# Designing a minibinder against ribosomal protein L7A

The target is the large subunit ribosomal protein L7A from Bacillota, or possibly one domain of it.

Target sequence: MFNELKNHKVIGVKQTIKTLKGLCGDEEIIVYVADDAENSVLSSLLKVTEELNIEVQRVATMKELGELCGIDVGAAAALLFKQ

The starting design is a helical minibinder of 94 residues: SLSEEELKREYRERVERFIRNQKSPEDTLKVVKKYESKMEEKNFKEEYIEIARKAREIMERAVREGSSEFSDEEYKIIVMFMEAKREFMNKVQQ

A model of the two together, with the target as the first chain:
Amino acid sequence: MFNELKNHKVIGVKQTIKTLKGLCGDEEIIVYVADDAENSVLSSLLKVTEELNIEVQRVATMKELGELCGIDVGAAAALLFKQ
Amino acid sequence: SLSEEELKREYRERVERFIRNQKSPEDTLKVVKKYESKMEEKNFKEEYIEIARKAREIMERAVREGSSEFSDEEYKIIVMFMEAKREFMNKVQQ
Repeated sequence: MFNELKNHKVIGVKQTIKTLKGLCGDEEIIVYVADDAENSVLSSLLKVTEELNIEVQRVATMKELGELCGIDVGAAAALLFKQ
Repeated sequence: SLSEEELKREYRERVERFIRNQKSPEDTLKVVKKYESKMEEKNFKEEYIEIARKAREIMERAVREGSSEFSDEEYKIIVMFMEAKREFMNKVQQ
């Protein structure tokens, strides 16, 4: 297993949804969402995570989530591949 | 390229991670049943529906017996279910 795959990040709601739909279910991931993002923006992602039985980690603001991702802008959602 | 034995080990490890990600064999069974039903409702590829049925039977036995020890063929069937579910999610599920 390549080390680079363990810490890849996917940033954004649409990109996170696309990535989740491409997974087989044996991947170890964390999905983050920002509490101050609009519900309409997050609703499709939350439906997908619920269907896949994936826990979602909450971050207070899009600014904080962007900072966690190492980017200069806010993010409503992100996915991290662990290990 | 992987030898036959390396591939069998990889299937086992993938299934073990899959069940762990679902938290339990019982929750894994729920996932298998859910996608079997969704594939049937959408008339998705019969081959994939049959794979889901076989995976359901395997997981039902695992839950009933309290054991997730599978034969090499059963591990492969569960991996095939995981791949079928991914394909279903990409092509049908919104």

The site on the target has two parts. One runs from Lys21 and Gly22 at the end of a helix into a loop containing Leu23, Cys24, Gly25 and the acidic Asp26, Glu27 and Glu28. The other includes the helical Val48, Glu50, Glu51 and Leu52, followed by Asn53. The binder faces this surface with helices 1, 2 and 4.

All structures and binding effects described here are computed, not measured. Each round mutates the best design so far, called the incumbent, and compares the variant with it.

## Round 1: Ser20 and Arg34

With serine in place of Arg20 and arginine in place of Lys34, the predicted interface becomes neither stronger nor weaker. Binder position 20 loses its salt bridge to target Glu28, while Arg34 keeps lysine's hydrogen bond to the backbone of target Glu51. New hydrogen bonds, from binder Gln22 to target Asn53 and from binder Tyr35 to the Glu51 backbone, may offset the loss. Neither mutation is kept.

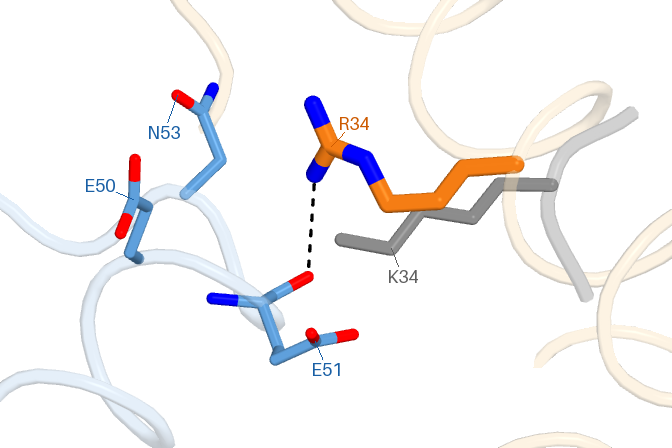
Arginine in place of Lys34 near target Glu50, Glu51 and Asn53, with the old side chain gray, the new one orange and target residues blue. Only one of the repeated predictions is pictured each time, with dashes for its possible hydrogen bonds; only those that persist from model to model count as bonds in the text.

## Round 2: Asp83

With aspartate in place of Glu83, predicted binding is impaired. The original glutamate, on binder helix 4, only grazes target Cys24, and the variant cannot be placed on the target with confidence. So slight a contact does not explain the cost of shortening this side chain. Glu83 stays.

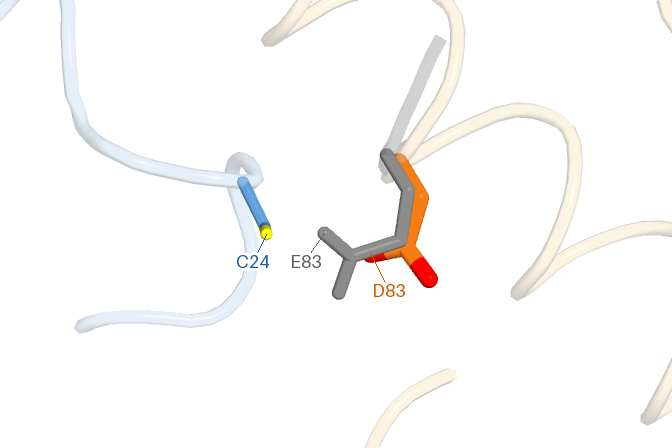
Aspartate in place of Glu83, beside target Cys24.

## Round 3: Glu17

It would seem that glutamate in place of Arg17 leaves predicted affinity far lower. From binder helix 1, the arginine packs against target Asp26, forms a salt bridge with it and hydrogen-bonds to its backbone. The variant has no reliable binding geometry, plausibly because a negative charge here is repelled by the acidic loop. It is discarded.

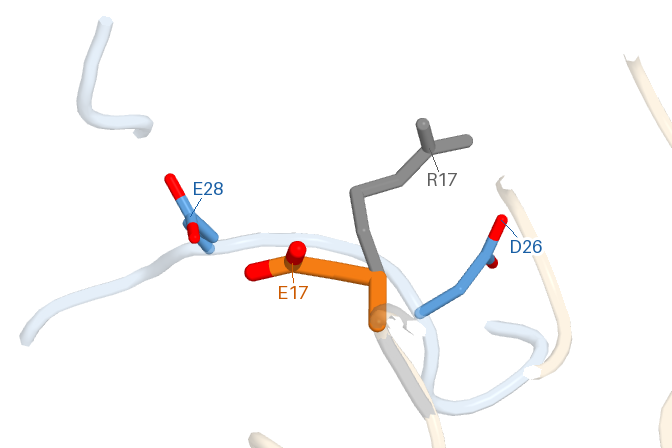
Glutamate in place of Arg17, overlaid on the incumbent's pose, with target Asp26 and Glu28.

## Round 4: Asn14

Taken alone, asparagine in place of Arg14 is predicted to make the design bind far less tightly than the incumbent. Binder Arg14, a turn away from Arg17, also packs on target Asp26 and pairs with its charge. Short, neutral asparagine cannot form that salt bridge, which may be why the modelled complex becomes uncertain. Arg14 stays.

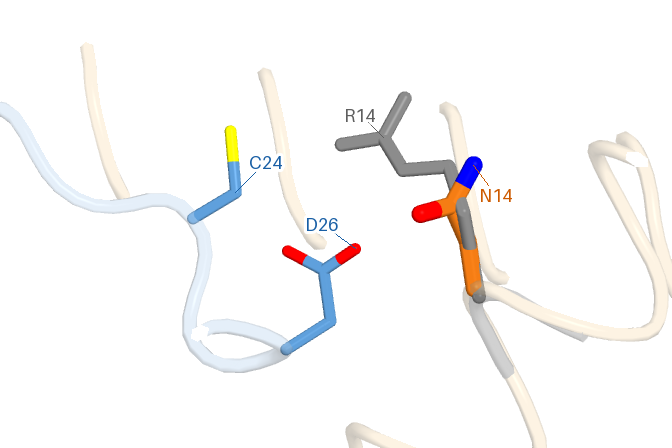
Asparagine in place of Arg14, overlaid on the incumbent's pose, with target Cys24 and Asp26.

## Round 5: Leu86 and Val90

The variant with leucine in place of Arg86 and valine in place of Asn90 behaves in the model as a severely compromised binder. On binder helix 4, Arg86 lies along target Gly22, Leu23 and Cys24, and Asn90 hydrogen-bonds to the backbone of target Lys21. Leucine has less reach and valine has no side-chain donor, but their effects cannot be separated. No dependable pose emerges, and both are dropped.

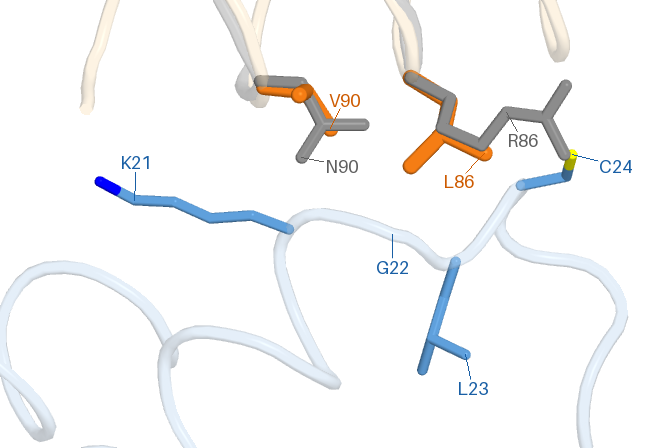
Leucine and valine in place of Arg86 and Asn90, overlaid on the incumbent's pose, with target Lys21 through Cys24.

## Round 6: Thr86

With threonine in place of Arg86, the interface is expected to become weaker. The variant's placement is again uncertain, this time from a single mutation. Arginine's long side chain can serve as a packing surface, and threonine is probably too short to cover target Gly22 through Cys24. The incumbent stands.

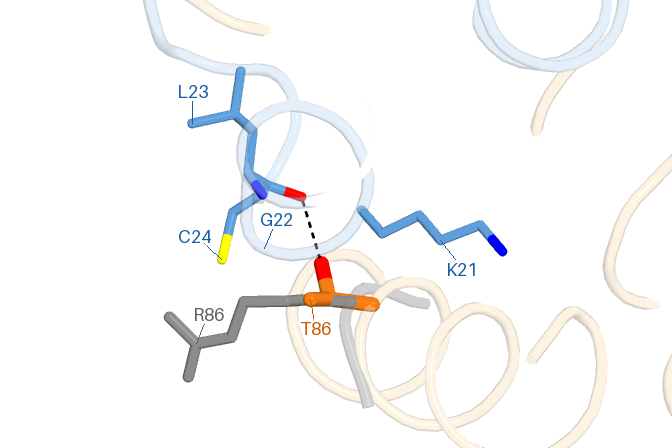
Threonine in place of Arg86, with target Lys21 through Cys24.

## Round 7: Lys14 and Ser21

With lysine in place of Arg14 and serine in place of Asn21, computed binding is greatly impaired. Lysine keeps the charge that faced target Asp26 but lacks arginine's broad guanidinium group. Serine is shorter than binder Asn21, which hydrogen-bonds to the backbone of target Gly25 and Glu27. Either change could account for the unreliable pose, and neither is kept.

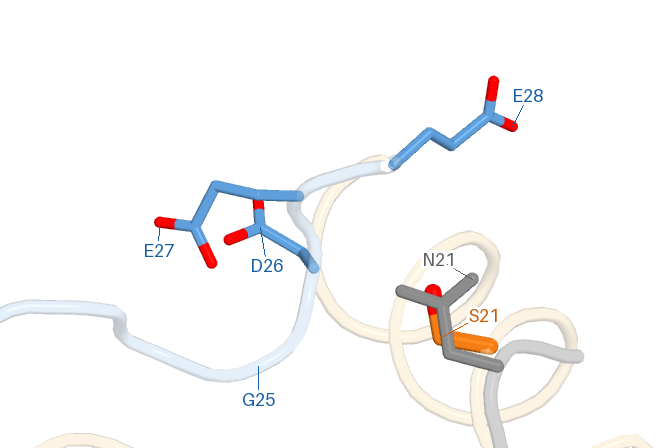
Serine in place of Asn21, with target Gly25 through Glu28.

## Round 8: Arg83 and Tyr85

Arginine in place of Glu83, together with tyrosine in place of Lys85, seems to leave predicted affinity much lower. Binder Glu83 only brushes target Cys24, and binder Lys85 lightly touches Leu23, Cys24 and Leu52. The variant has no trustworthy pose, and these marginal contacts do not explain why. Both mutations are discarded.

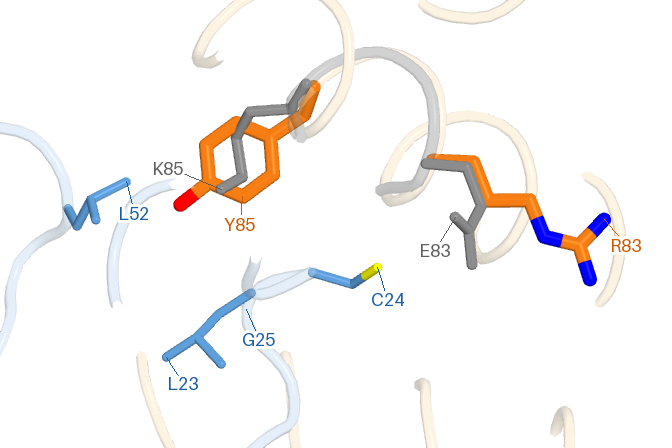
Arginine and tyrosine in place of Glu83 and Lys85, with target Leu23, Cys24, Gly25 and Leu52.

## Round 9: Asn14 and Pro35

With asparagine in place of Arg14 and proline in place of Tyr35, the design may well bind far less tightly, according to the prediction. Its position on the target is unresolved. Proline could distort binder helix 2, where Tyr35 skims target Glu51 and Leu52, but Asn14 alone already causes a large drop in round 4. The incumbent stands.

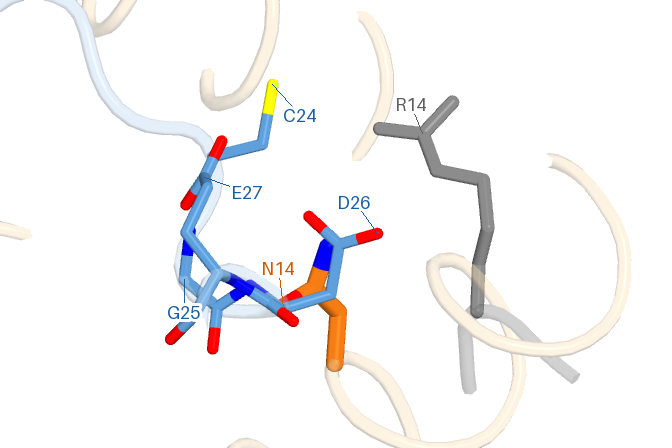
Asparagine in place of Arg14, overlaid on the incumbent's pose, with target Cys24 through Glu27.

## Round 10: Phe35

The variant with phenylalanine in place of Tyr35 behaves in the model as a greatly improved binder. The tyrosine makes only glancing contact with target Glu51 and Leu52, whereas phenylalanine packs against Glu51. Binder Gln22 also gains a hydrogen bond to target Asn53. Removing the hydroxyl may let the ring settle against the nonpolar part of the glutamate. This variant becomes the incumbent.

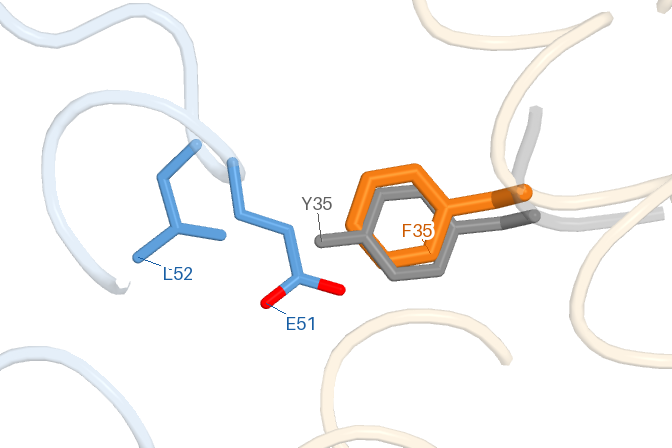
Phenylalanine in place of Tyr35, with target Glu51 and Leu52.

## Round 11: His42

With histidine in place of Lys42, the modelled interface becomes neither stronger nor weaker. Neither side chain makes lasting contact with the target from this position on binder helix 2. Elsewhere, binder Gln93 loses its hydrogen bond to target Glu51 without evident cost. Lys42 stays.

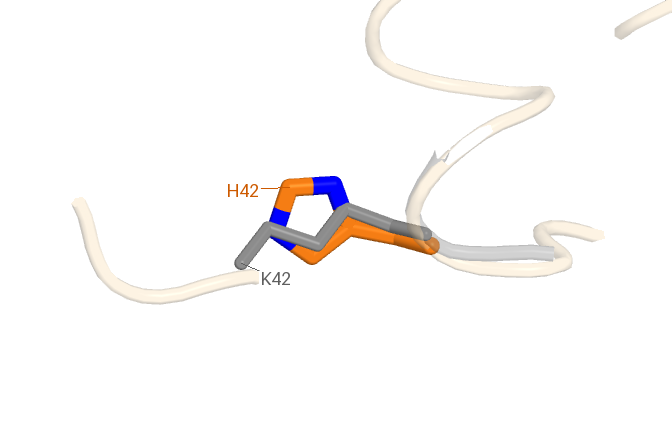
Histidine in place of Lys42, with no target residue close enough to be drawn.

## Round 12: Glu21

With glutamate in place of Asn21, predicted binding is severely impaired. The binder's hydrogen bonds to the backbone of target Gly25 and Glu27 give way to packing against Asp26, Glu27 and Glu28, with a carboxylate close to that of Glu28. The extra packing apparently cannot repay the lost bonds and the charge repulsion. Asn21 stays.

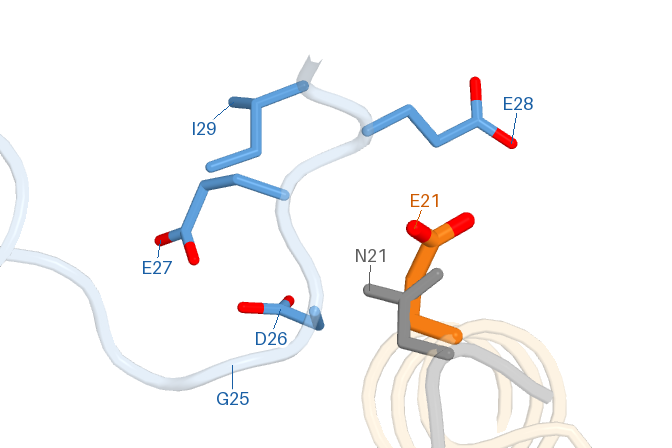
Glutamate in place of Asn21, with target Gly25 through Ile29.

## Round 13: Asn27 and Asp93

It would seem that asparagine in place of Asp27, with aspartate in place of Gln93, leaves predicted affinity higher. Binder position 27, on helix 2, previously had no steady contact and now grazes target Asn53. Position 93, in the binder's tail, gives up hydrogen bonds to target Lys21 and Glu51, while the backbone of binder Gln94 gains one to target Lys47. These contacts do not clearly explain the gain, and neither mutation can be credited alone. Both are carried forward.

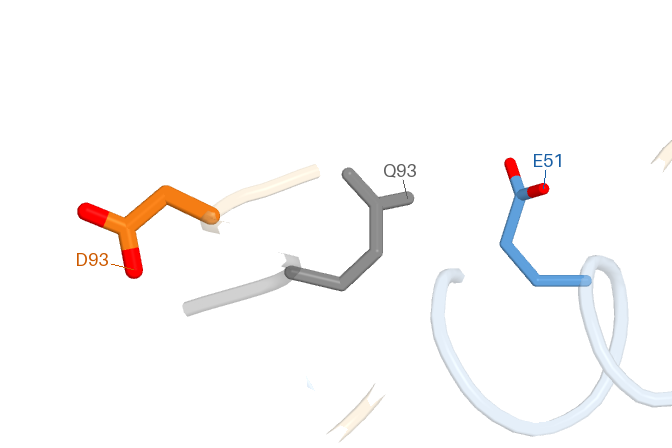
Aspartate in place of Gln93, with target Glu51.

## Round 14: Phe31

With phenylalanine in place of Val31, the design is predicted to bind more tightly than the incumbent. The valine, on binder helix 2, scarcely reaches target Asn53, whereas the larger ring packs on Leu52. Binder Lys85 now also packs on Leu52 and hydrogen-bonds to the backbone of target Leu23, although binder Lys34 loses a bond to the Glu50 backbone. Better burial of the hydrophobic Leu52 is a likely explanation. This variant becomes the incumbent.

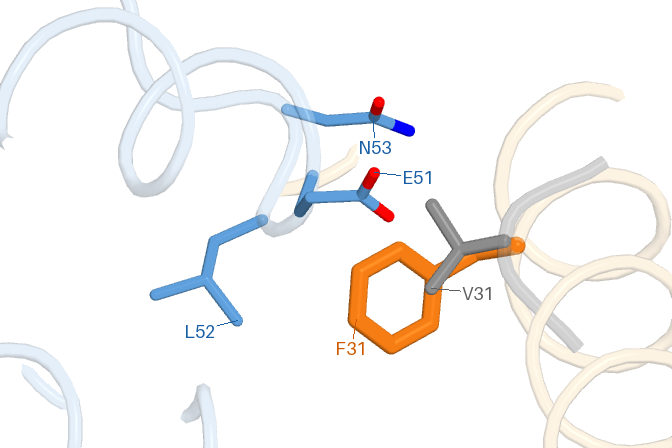
Phenylalanine in place of Val31, with target Glu51, Leu52 and Asn53.

## Round 15: Ser17

The variant with serine in place of Arg17 behaves in the model as a binder equivalent to the incumbent. Serine still packs on target Asp26, but the salt bridge and backbone hydrogen bond are gone. Those bonds appear dispensable in this design, which suggests that the added negative charge caused the loss in round 3, though the background has since changed. Arg17 is retained.

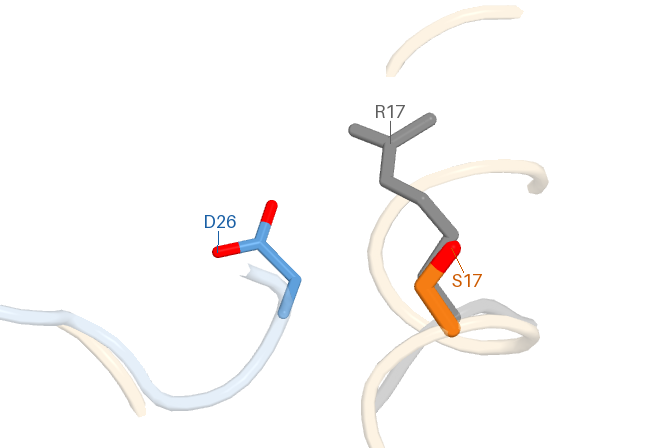
Serine in place of Arg17, with target Asp26.

## Round 16: Phe82

With phenylalanine in place of Met82, the computed interface becomes weaker. From binder helix 4, methionine packs on both target Cys24 and Asp26. The ring keeps only Cys24, although binder Phe18 picks up contact with Asp26. A flexible chain probably follows this loop better than a rigid ring does. Met82 stays.

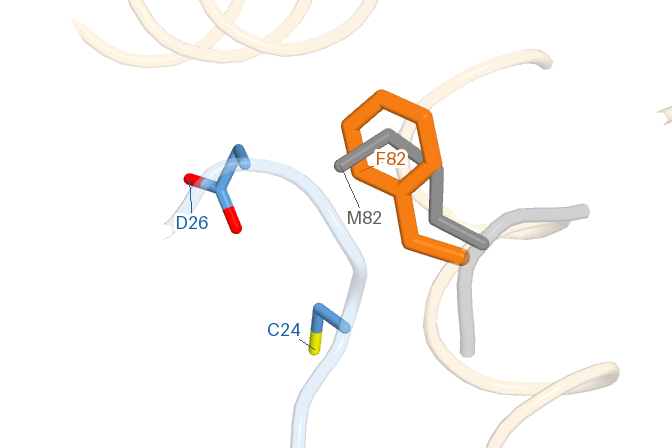
Phenylalanine in place of Met82, with target Cys24 and Asp26.

## Round 17: Trp18 and Ser90

With tryptophan in place of Phe18 and serine in place of Asn90, predicted binding is preserved. The larger ring extends the binder's packing from target Gly25 to Asp26, and binder Gln94 packs on target Glu51. Serine, however, loses asparagine's hydrogen bond and most of its packing with target Lys21. Gains and losses may cancel, and neither mutation is kept.

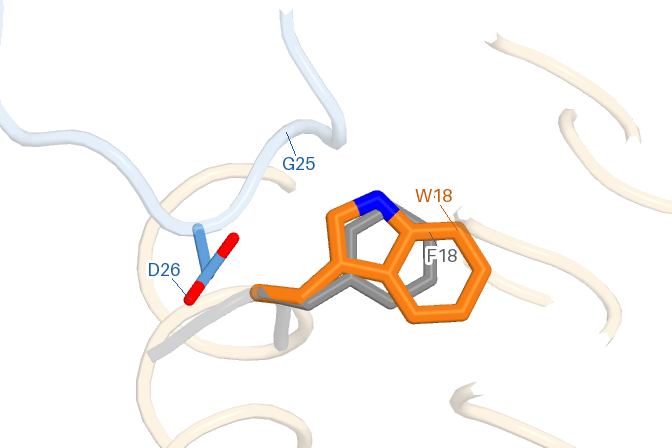
Tryptophan in place of Phe18, with target Gly25 and Asp26.

## What the target wants from a binder

The best design is the round 14 variant, which carries Asn27, Phe31, Phe35 and Asp93. It is predicted to bind far better than the starting design, with a confidently modelled interface.

Final sequence: SLSEEELKREYRERVERFIRNQKSPENTLKFVKKFESKMEEKNFKEEYIEIARKAREIMERAVREGSSEFSDEEYKIIVMFMEAKREFMNKVDQ

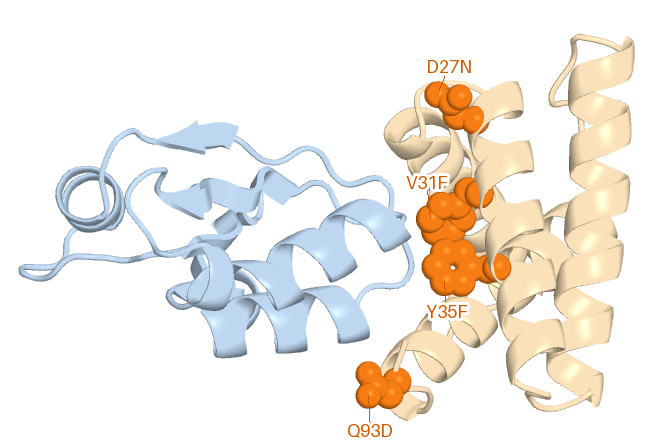
The final complex, with the target pale blue, the binder pale orange and the side chains that differ from the start as orange spheres.

At the target's acidic loop, the predictions favor binder Arg14 paired with Asp26 and a neutral hydrogen-bonding amide, Asn21, against the backbone. Position 17 accepts arginine or, in the final design, serine. Along target Gly22 through Asp26, they favor the long, flexible side chains of binder Met82 and Arg86.

At target Glu51 and Leu52, they favor nonpolar aromatic rings at binder positions 35 and 31. Binder Lys34, Lys38 and Gln22 add polar contacts around this patch, and Lys85 and Met89 help cover Leu52.

The changes to avoid, by these predictions, are negative charge at binder positions 17 and 21, shorter side chains at 14, 83 and 86, and a rigid ring at 82.